Engineer: What is the target?

Analyst: It is a cupin domain-containing protein from Thermoplasmata, possibly just one domain of it.

Engineer: The target sequence is: MKKVSLAEFEASMPEGTKGVEFRPLLAQNVNPPNFYLRVFDISPGGFTPRHTHDWEHEIFVVKGTGKISLSDRYETISEGDAIYVEPNELHQFLNDGTTLMRMICVVPKQKST

The starting antibody Fv is: VH: DVQLQESGPGLVKPSQSLSLTCTVTGYSITGGRYWNWIRQFPGNKLEWMGYINFIGFTFYNPSLKSRISITRDTSKNQFFLQLNSVTTEDTATYYCAIIGKRLNYWGQGTLVTVSA VL: DIVLTQSPTIMSVSPGEKVTLTCSASSSVSSSVLYWYQQKPGSSPKVWIYSGSNLASGVPARFSGSGSGTSYSLTISSMEAEDAASYFCLQIHNNHLTFGGGTKLELK

Here is the predicted structure of the unmutated complex.
């Protein structure tokens, strides 16, 4: 069993983001066989990159409120929402509110070949 | 029926600012989408300049980010382009547009000539 | 920072011939954000193909789109006079849009 605490993990700011603190809590540090678990803190006025990729996201909103923008629509997301982003779906997470939005994000382990 | 229409001066002197308005009808600019400015140079090359999204966040082409500003007036359903410190190389046809799967509309375009 | 390259810059084709226009990307692009535009002189670009292979409304069935990764194509099964135009590819990556340089398709 391995435990990693959020408060002890140093955040980084990924390229193409604004106001994002990224913490890959269960990733390279524990070398899991199938999935990475990551936490995104998105400050008011912050956003993730508007992009696509060939893997999915499984997202849980831990606290706060914001938006997910898709190719032809958007949705409001808030605390308690679970969100599935399809592979190759154009998406961007946006915090247009006044409080922090925190999301747990699970992705498949990517192979480097 | 969504329509976008560019308006603004067709002639601008070098070192001045270029200012254009896109007037949108048939869809609210706060109702979704990313609202683009795109220009086409005399050699037909297209360049994406930037967009303002439905919640007012702006994104710019890095080649222009020191000179460009995109803003909006939601009460008039309009968004605006300002390009500072223009040169003759900024002579182009300027379009406002939305890019998407089902909503994909461009204005007619407006020629802006930068000349002394 | 994805560069889209379209070659050739000009292509002349006889009526009834098959046409293939190419769009090459400097790194992998999802077909879901790969668009083709048709532009005739004096007009704004019009979306022709979206998401790599889906025809926009009103586009003749002789057009098709295909490809994945770094290589995408627009095909006209039988060239018609009205198909003479410039064609541009477009992609979305990391908050930004980029266009290909275009191919001008001419009738011989």

Where is the site?

Analyst: Numbering each chain sequentially, it covers target strand residues such as Ser69, Tyr74, Gln92 and Leu94, and loops including Gly45 to Thr52 and Ser71 to Asp72. The structures and binding effects here may be plausible, but all are computed, not measured.

Engineer: What happens with leucine in place of light-chain Asn95?

Analyst: Computed binding goes down. In this CDR-L3 position, asparagine hydrogen-bonds to the target's Gln92 and the backbones of Gly16 and Arg50. Leucine keeps the backbone-to-backbone bond with Arg50 and rests against target Gly16, Phe47, Pro49 and Arg50, but that packing apparently cannot replace the amide's bonds.

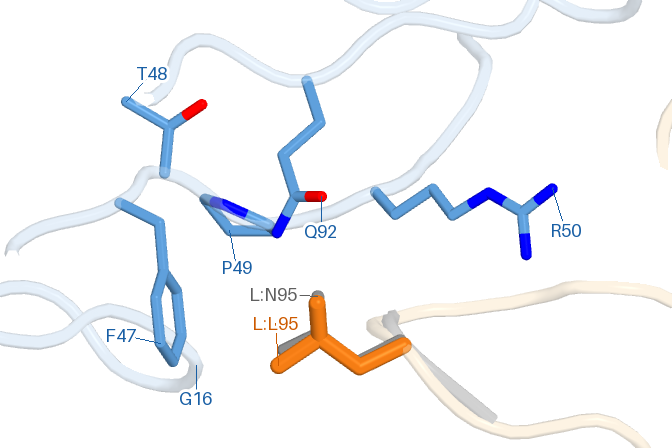
Leucine in place of light-chain Asn95 near target Gly16, Arg50 and Gln92, with the old side chain gray, the new one orange and target residues blue. Dashes in these pictures mark polar contacts in a single prediction; the text goes by what most predictions agree on, which may be fewer bonds.

Engineer: And isoleucine in place of heavy-chain Gly32?

Analyst: That is predicted to destabilize the complex greatly. This CDR-H1 glycine only grazes target Tyr74, isoleucine finds no lasting contact, and light-chain Ser32 stops packing against target Asn88. The contacts hardly explain so large an effect; perhaps the loop needs glycine's backbone freedom.

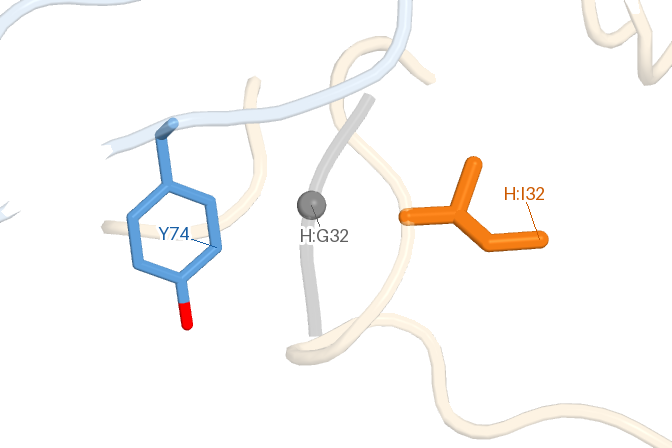
Isoleucine in place of heavy-chain Gly32, beside target Tyr74.

Engineer: What about glycine in place of heavy-chain Arg33?

Analyst: It is expected to enhance affinity, and this design becomes the current lead. The CDR-H1 arginine lay against target Asp72 and hydrogen-bonded to its backbone, whereas glycine merely brushes target Ser71, Asp72 and Arg73. However, heavy-chain Phe54 and Ile55 now reach target Lys67, and the heavy-chain Lys101 backbone bonds to target Ser71. Removing the long side chain may let the surrounding loops settle closer.

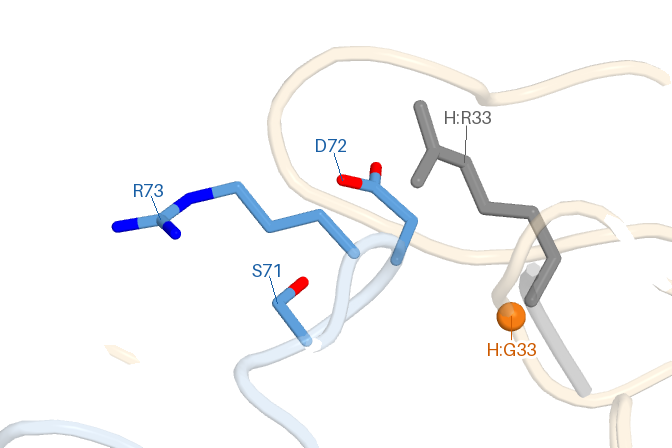
Glycine in place of heavy-chain Arg33, with target Ser71, Asp72 and Arg73.

Engineer: From that lead, how does arginine in place of light-chain Ile92 fare?

Analyst: It is a far poorer predicted binder. The CDR-L3 isoleucine nestles against target Arg50 and Leu90. With arginine, no reliable binding arrangement emerges, so its contacts are unknown. A long, positive side chain plausibly fits badly between a leucine and another arginine.

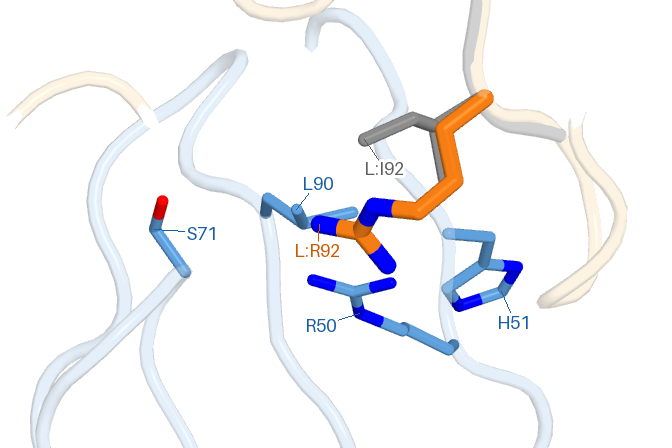
Arginine in place of light-chain Ile92, overlaid on the current lead's pose near target Arg50 and Leu90.

Engineer: Suppose we put valine in place of heavy-chain Phe54?

Analyst: Computed binding drops sharply. The phenylalanine ring in CDR-H2 spans target Lys67, Ser69, Tyr74 and Leu94, while valine reaches only Tyr74. Heavy-chain Tyr34 picks up contact with that target tyrosine, but heavy-chain Ile55 loses target Lys67. Valine is hydrophobic too, so the likely shortfall is the ring's reach and breadth.

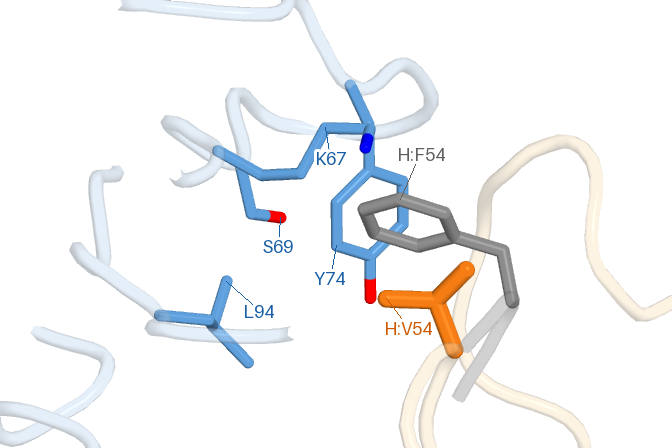
Valine in place of heavy-chain Phe54, facing target Lys67, Ser69, Tyr74 and Leu94.

Engineer: What does isoleucine in place of light-chain Val33 do?

Analyst: The substitution is computed to be unfavorable. Both residues pack against target Thr52 and Leu90 from CDR-L1, so the contacts do not explain the difference. There may be little room for the extra carbon.

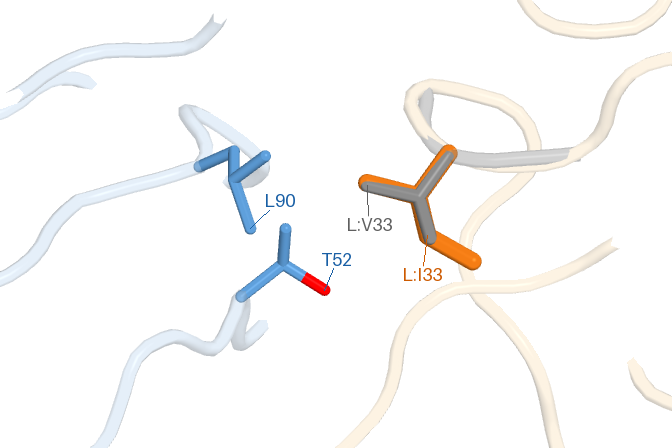
Isoleucine in place of light-chain Val33, next to target Thr52 and Leu90.

Engineer: How about tryptophan in place of heavy-chain Tyr34?

Analyst: That is expected to reduce affinity greatly. This CDR-H1 tyrosine lies against target Arg50 and Ser69 and hydrogen-bonds to Ser69 and Gln92. Tryptophan extends the packing to target Leu70 and Ser71 but makes neither bond. Heavy-chain Ile55 and Leu103 also lose packing against target Lys67 and Asp72, respectively. The larger ring probably disturbs the fit while giving up a well-placed hydroxyl.

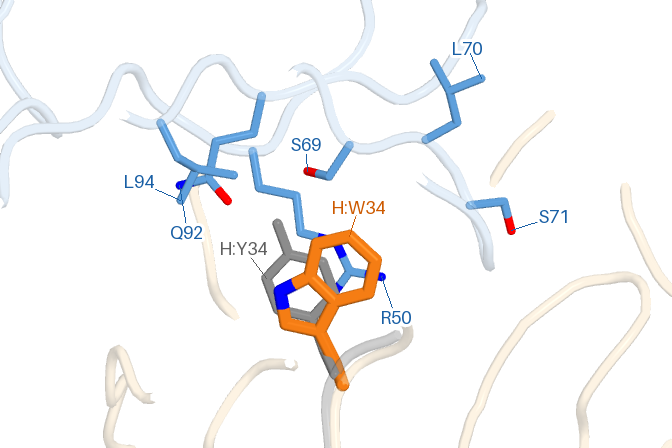
Tryptophan in place of heavy-chain Tyr34, among target Arg50, Ser69, Leu70, Ser71 and Gln92.

Engineer: And lysine in place of heavy-chain Gly33?

Analyst: Computed binding goes down. Where glycine only skims the target, lysine hydrogen-bonds to the backbone of target Asp72, as the original arginine did. Meanwhile, the heavy-chain Leu103 backbone loses its bond to that aspartate. Both long, positive residues trail glycine, which suggests their own bond costs more elsewhere than it brings, though size and charge cannot be separated here.

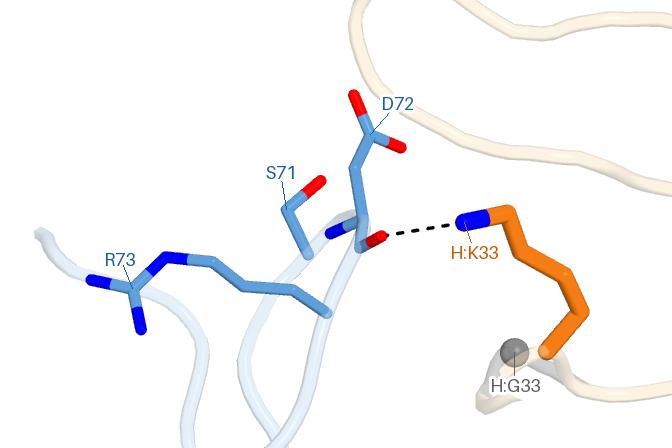
Lysine in place of heavy-chain Gly33, with target Ser71, Asp72 and Arg73.

Engineer: What comes of tryptophan in place of heavy-chain Leu103?

Analyst: It is predicted to destabilize the complex substantially. The CDR-H3 leucine packs against target Asp72 and bonds to it through its backbone. Tryptophan still touches the aspartate, but the bond disappears, as does the contact between heavy-chain Ile55 and target Lys67. The bulky ring may shift the loop's backbone out of position.

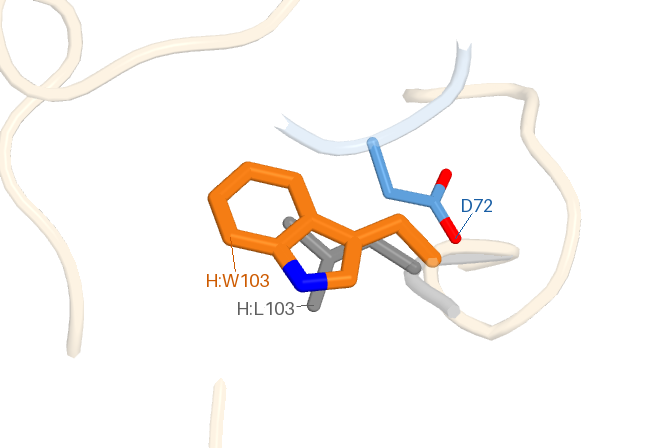
Tryptophan in place of heavy-chain Leu103, beside target Asp72.

Engineer: How does phenylalanine in place of light-chain Ile92 compare with the current lead?

Analyst: It makes a much poorer predicted binder. Phenylalanine keeps isoleucine's contact with target Leu90 but not Arg50. Heavy-chain Phe57 gains target Asn95 and Asp96, and light-chain Asn94 bonds to target His51, yet heavy-chain Lys101 and Leu103 lose their backbone bonds to target Ser71 and Asp72, respectively. Together with the arginine result, this suggests the position needs a compact shape as well as hydrophobicity.

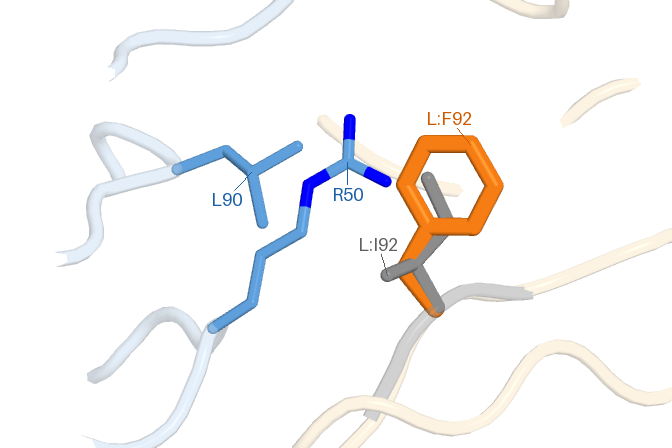
Phenylalanine in place of light-chain Ile92, near target Arg50 and Leu90.

Engineer: What about phenylalanine in place of heavy-chain Gly100?

Analyst: That is computed to be highly unfavorable. The glycine sits in CDR-H3, in glancing contact with target Ser71 and Asp72. The variant has no dependable placement on the target, so I can only infer that the ring lacks room.

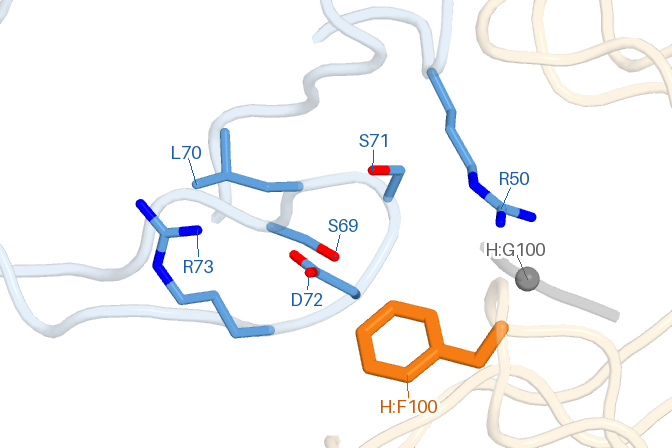
Phenylalanine in place of heavy-chain Gly100, near target Ser71 and Asp72.

Engineer: And arginine in place of heavy-chain Gly100?

Analyst: Computed binding falls steeply. Unlike glycine, arginine packs against target Ser71 and Asp72 and hydrogen-bonds to their backbones. But neighboring heavy-chain Lys101 loses its own backbone bonds to both, and heavy-chain Ile55 loses target Lys67. Aromatic and charged replacements alike fare badly, suggesting that glycine's smallness or flexibility lets this loop lie against the target.

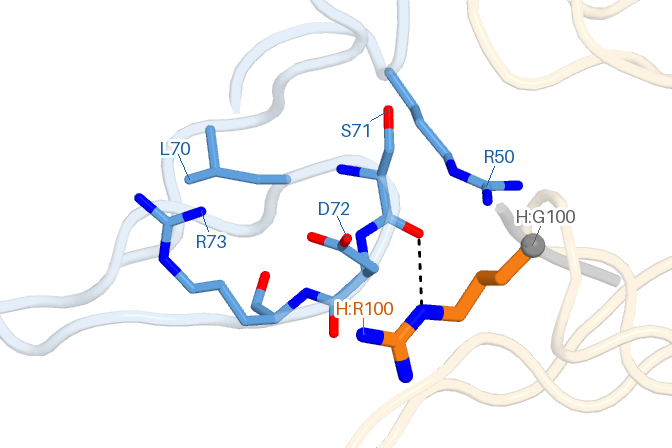
Arginine in place of heavy-chain Gly100, with target Ser71, Asp72 and Arg73.

Engineer: What is the effect of arginine in place of heavy-chain Ile55?

Analyst: This step is expected to reduce affinity. The CDR-H2 isoleucine packs against target Lys67, Leu94 and Asp96. Arginine trades that for a salt bridge to Asp96, while bringing its positive charge close to Lys67, which heavy-chain Phe54 no longer contacts. Repulsion and lost packing probably outweigh the salt bridge.

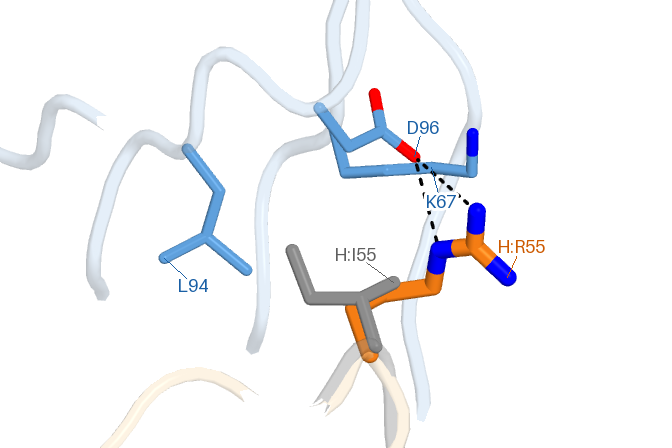
Arginine in place of heavy-chain Ile55, facing target Lys67, Leu94 and Asp96.

Engineer: How does valine in place of heavy-chain Tyr51 turn out?

Analyst: It is a better predicted binder and takes over as the current lead, keeping heavy-chain Gly33. The CDR-H2 tyrosine scarcely meets target Arg50, valine makes no consistent target contact, and light-chain Asn95 stops packing against target Pro49. The contacts leave the gain unexplained, although a smaller residue might ease crowding within the antibody.

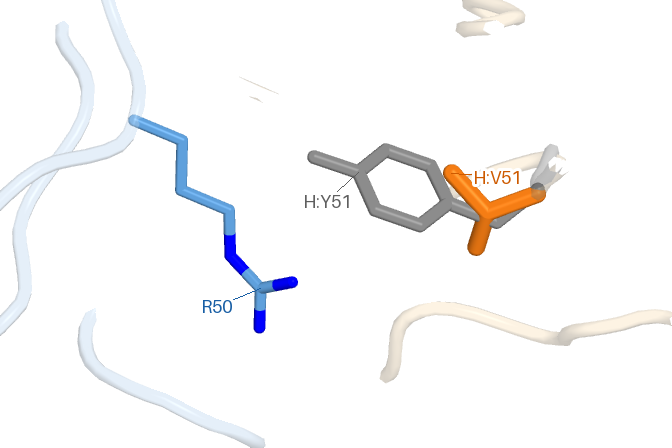
Valine in place of heavy-chain Tyr51, near target Arg50.

Engineer: On that lead, what about aspartate in place of heavy-chain Tyr34?

Analyst: It is predicted to destabilize the complex. Aspartate stays against target Arg50 and forms a salt bridge with it, but gives up tyrosine's hydrogen bonds to target Ser69 and Gln92. Light-chain Asn95 loses its side-chain bonds to the target's Gly16 and Arg50 backbones, and light-chain Val33 loses target Thr52. As with tryptophan, a new interaction seems a poor exchange for tyrosine's combination of ring and hydroxyl.

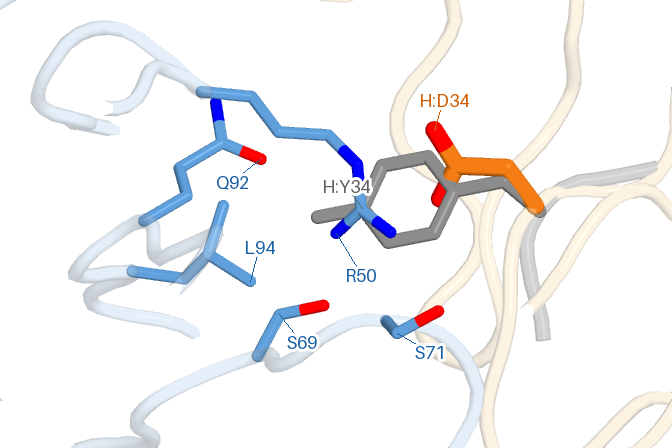
Aspartate in place of heavy-chain Tyr34, with target Arg50, Ser69 and Gln92.

Engineer: Which design is best overall?

Analyst: The one with glycine in place of heavy-chain Arg33 and valine in place of heavy-chain Tyr51. It is a far better predicted binder than the start, with a confidently modelled interface. Its sequence is: VH: DVQLQESGPGLVKPSQSLSLTCTVTGYSITGGGYWNWIRQFPGNKLEWMGVINFIGFTFYNPSLKSRISITRDTSKNQFFLQLNSVTTEDTATYYCAIIGKRLNYWGQGTLVTVSA VL: DIVLTQSPTIMSVSPGEKVTLTCSASSSVSSSVLYWYQQKPGSSPKVWIYSGSNLASGVPARFSGSGSGTSYSLTISSMEAEDAASYFCLQIHNNHLTFGGGTKLELK

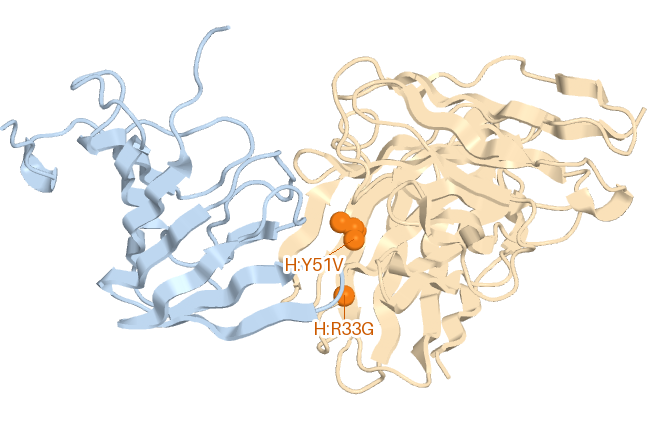
The whole final complex, with the target pale blue, the binder pale orange and the side chains that differ from the start as orange spheres.

Engineer: So what does this target want from a binder?

Analyst: The predictions favor a broad aromatic ring at heavy-chain 54 and an uncharged hydrophobic residue at heavy-chain 55, covering target Lys67 and Leu94, with heavy-chain Phe57 and Phe59, both untested, against target Phe47. Compact, branched light-chain Val33 and Ile92 suit target Leu90. Hydrogen bonds appear to matter at heavy-chain Tyr34, toward target Ser69 and Gln92, and at light-chain Asn95, toward target Gln92 and the Gly16 and Arg50 backbones.

Target Ser71 and Asp72 are held by the backbone of heavy-chain residues 101 to 103, with a salt bridge from heavy-chain Arg102 to Asp72. Around them, the predictions favor glycine at heavy-chain 32, 33 and 100 and leucine at 103, while at heavy-chain 51 they prefer valine to tyrosine. They argue against adding bulk near that target loop, putting positive charge beside target Lys67, and gaining a new contact at the expense of established packing and hydrogen bonds.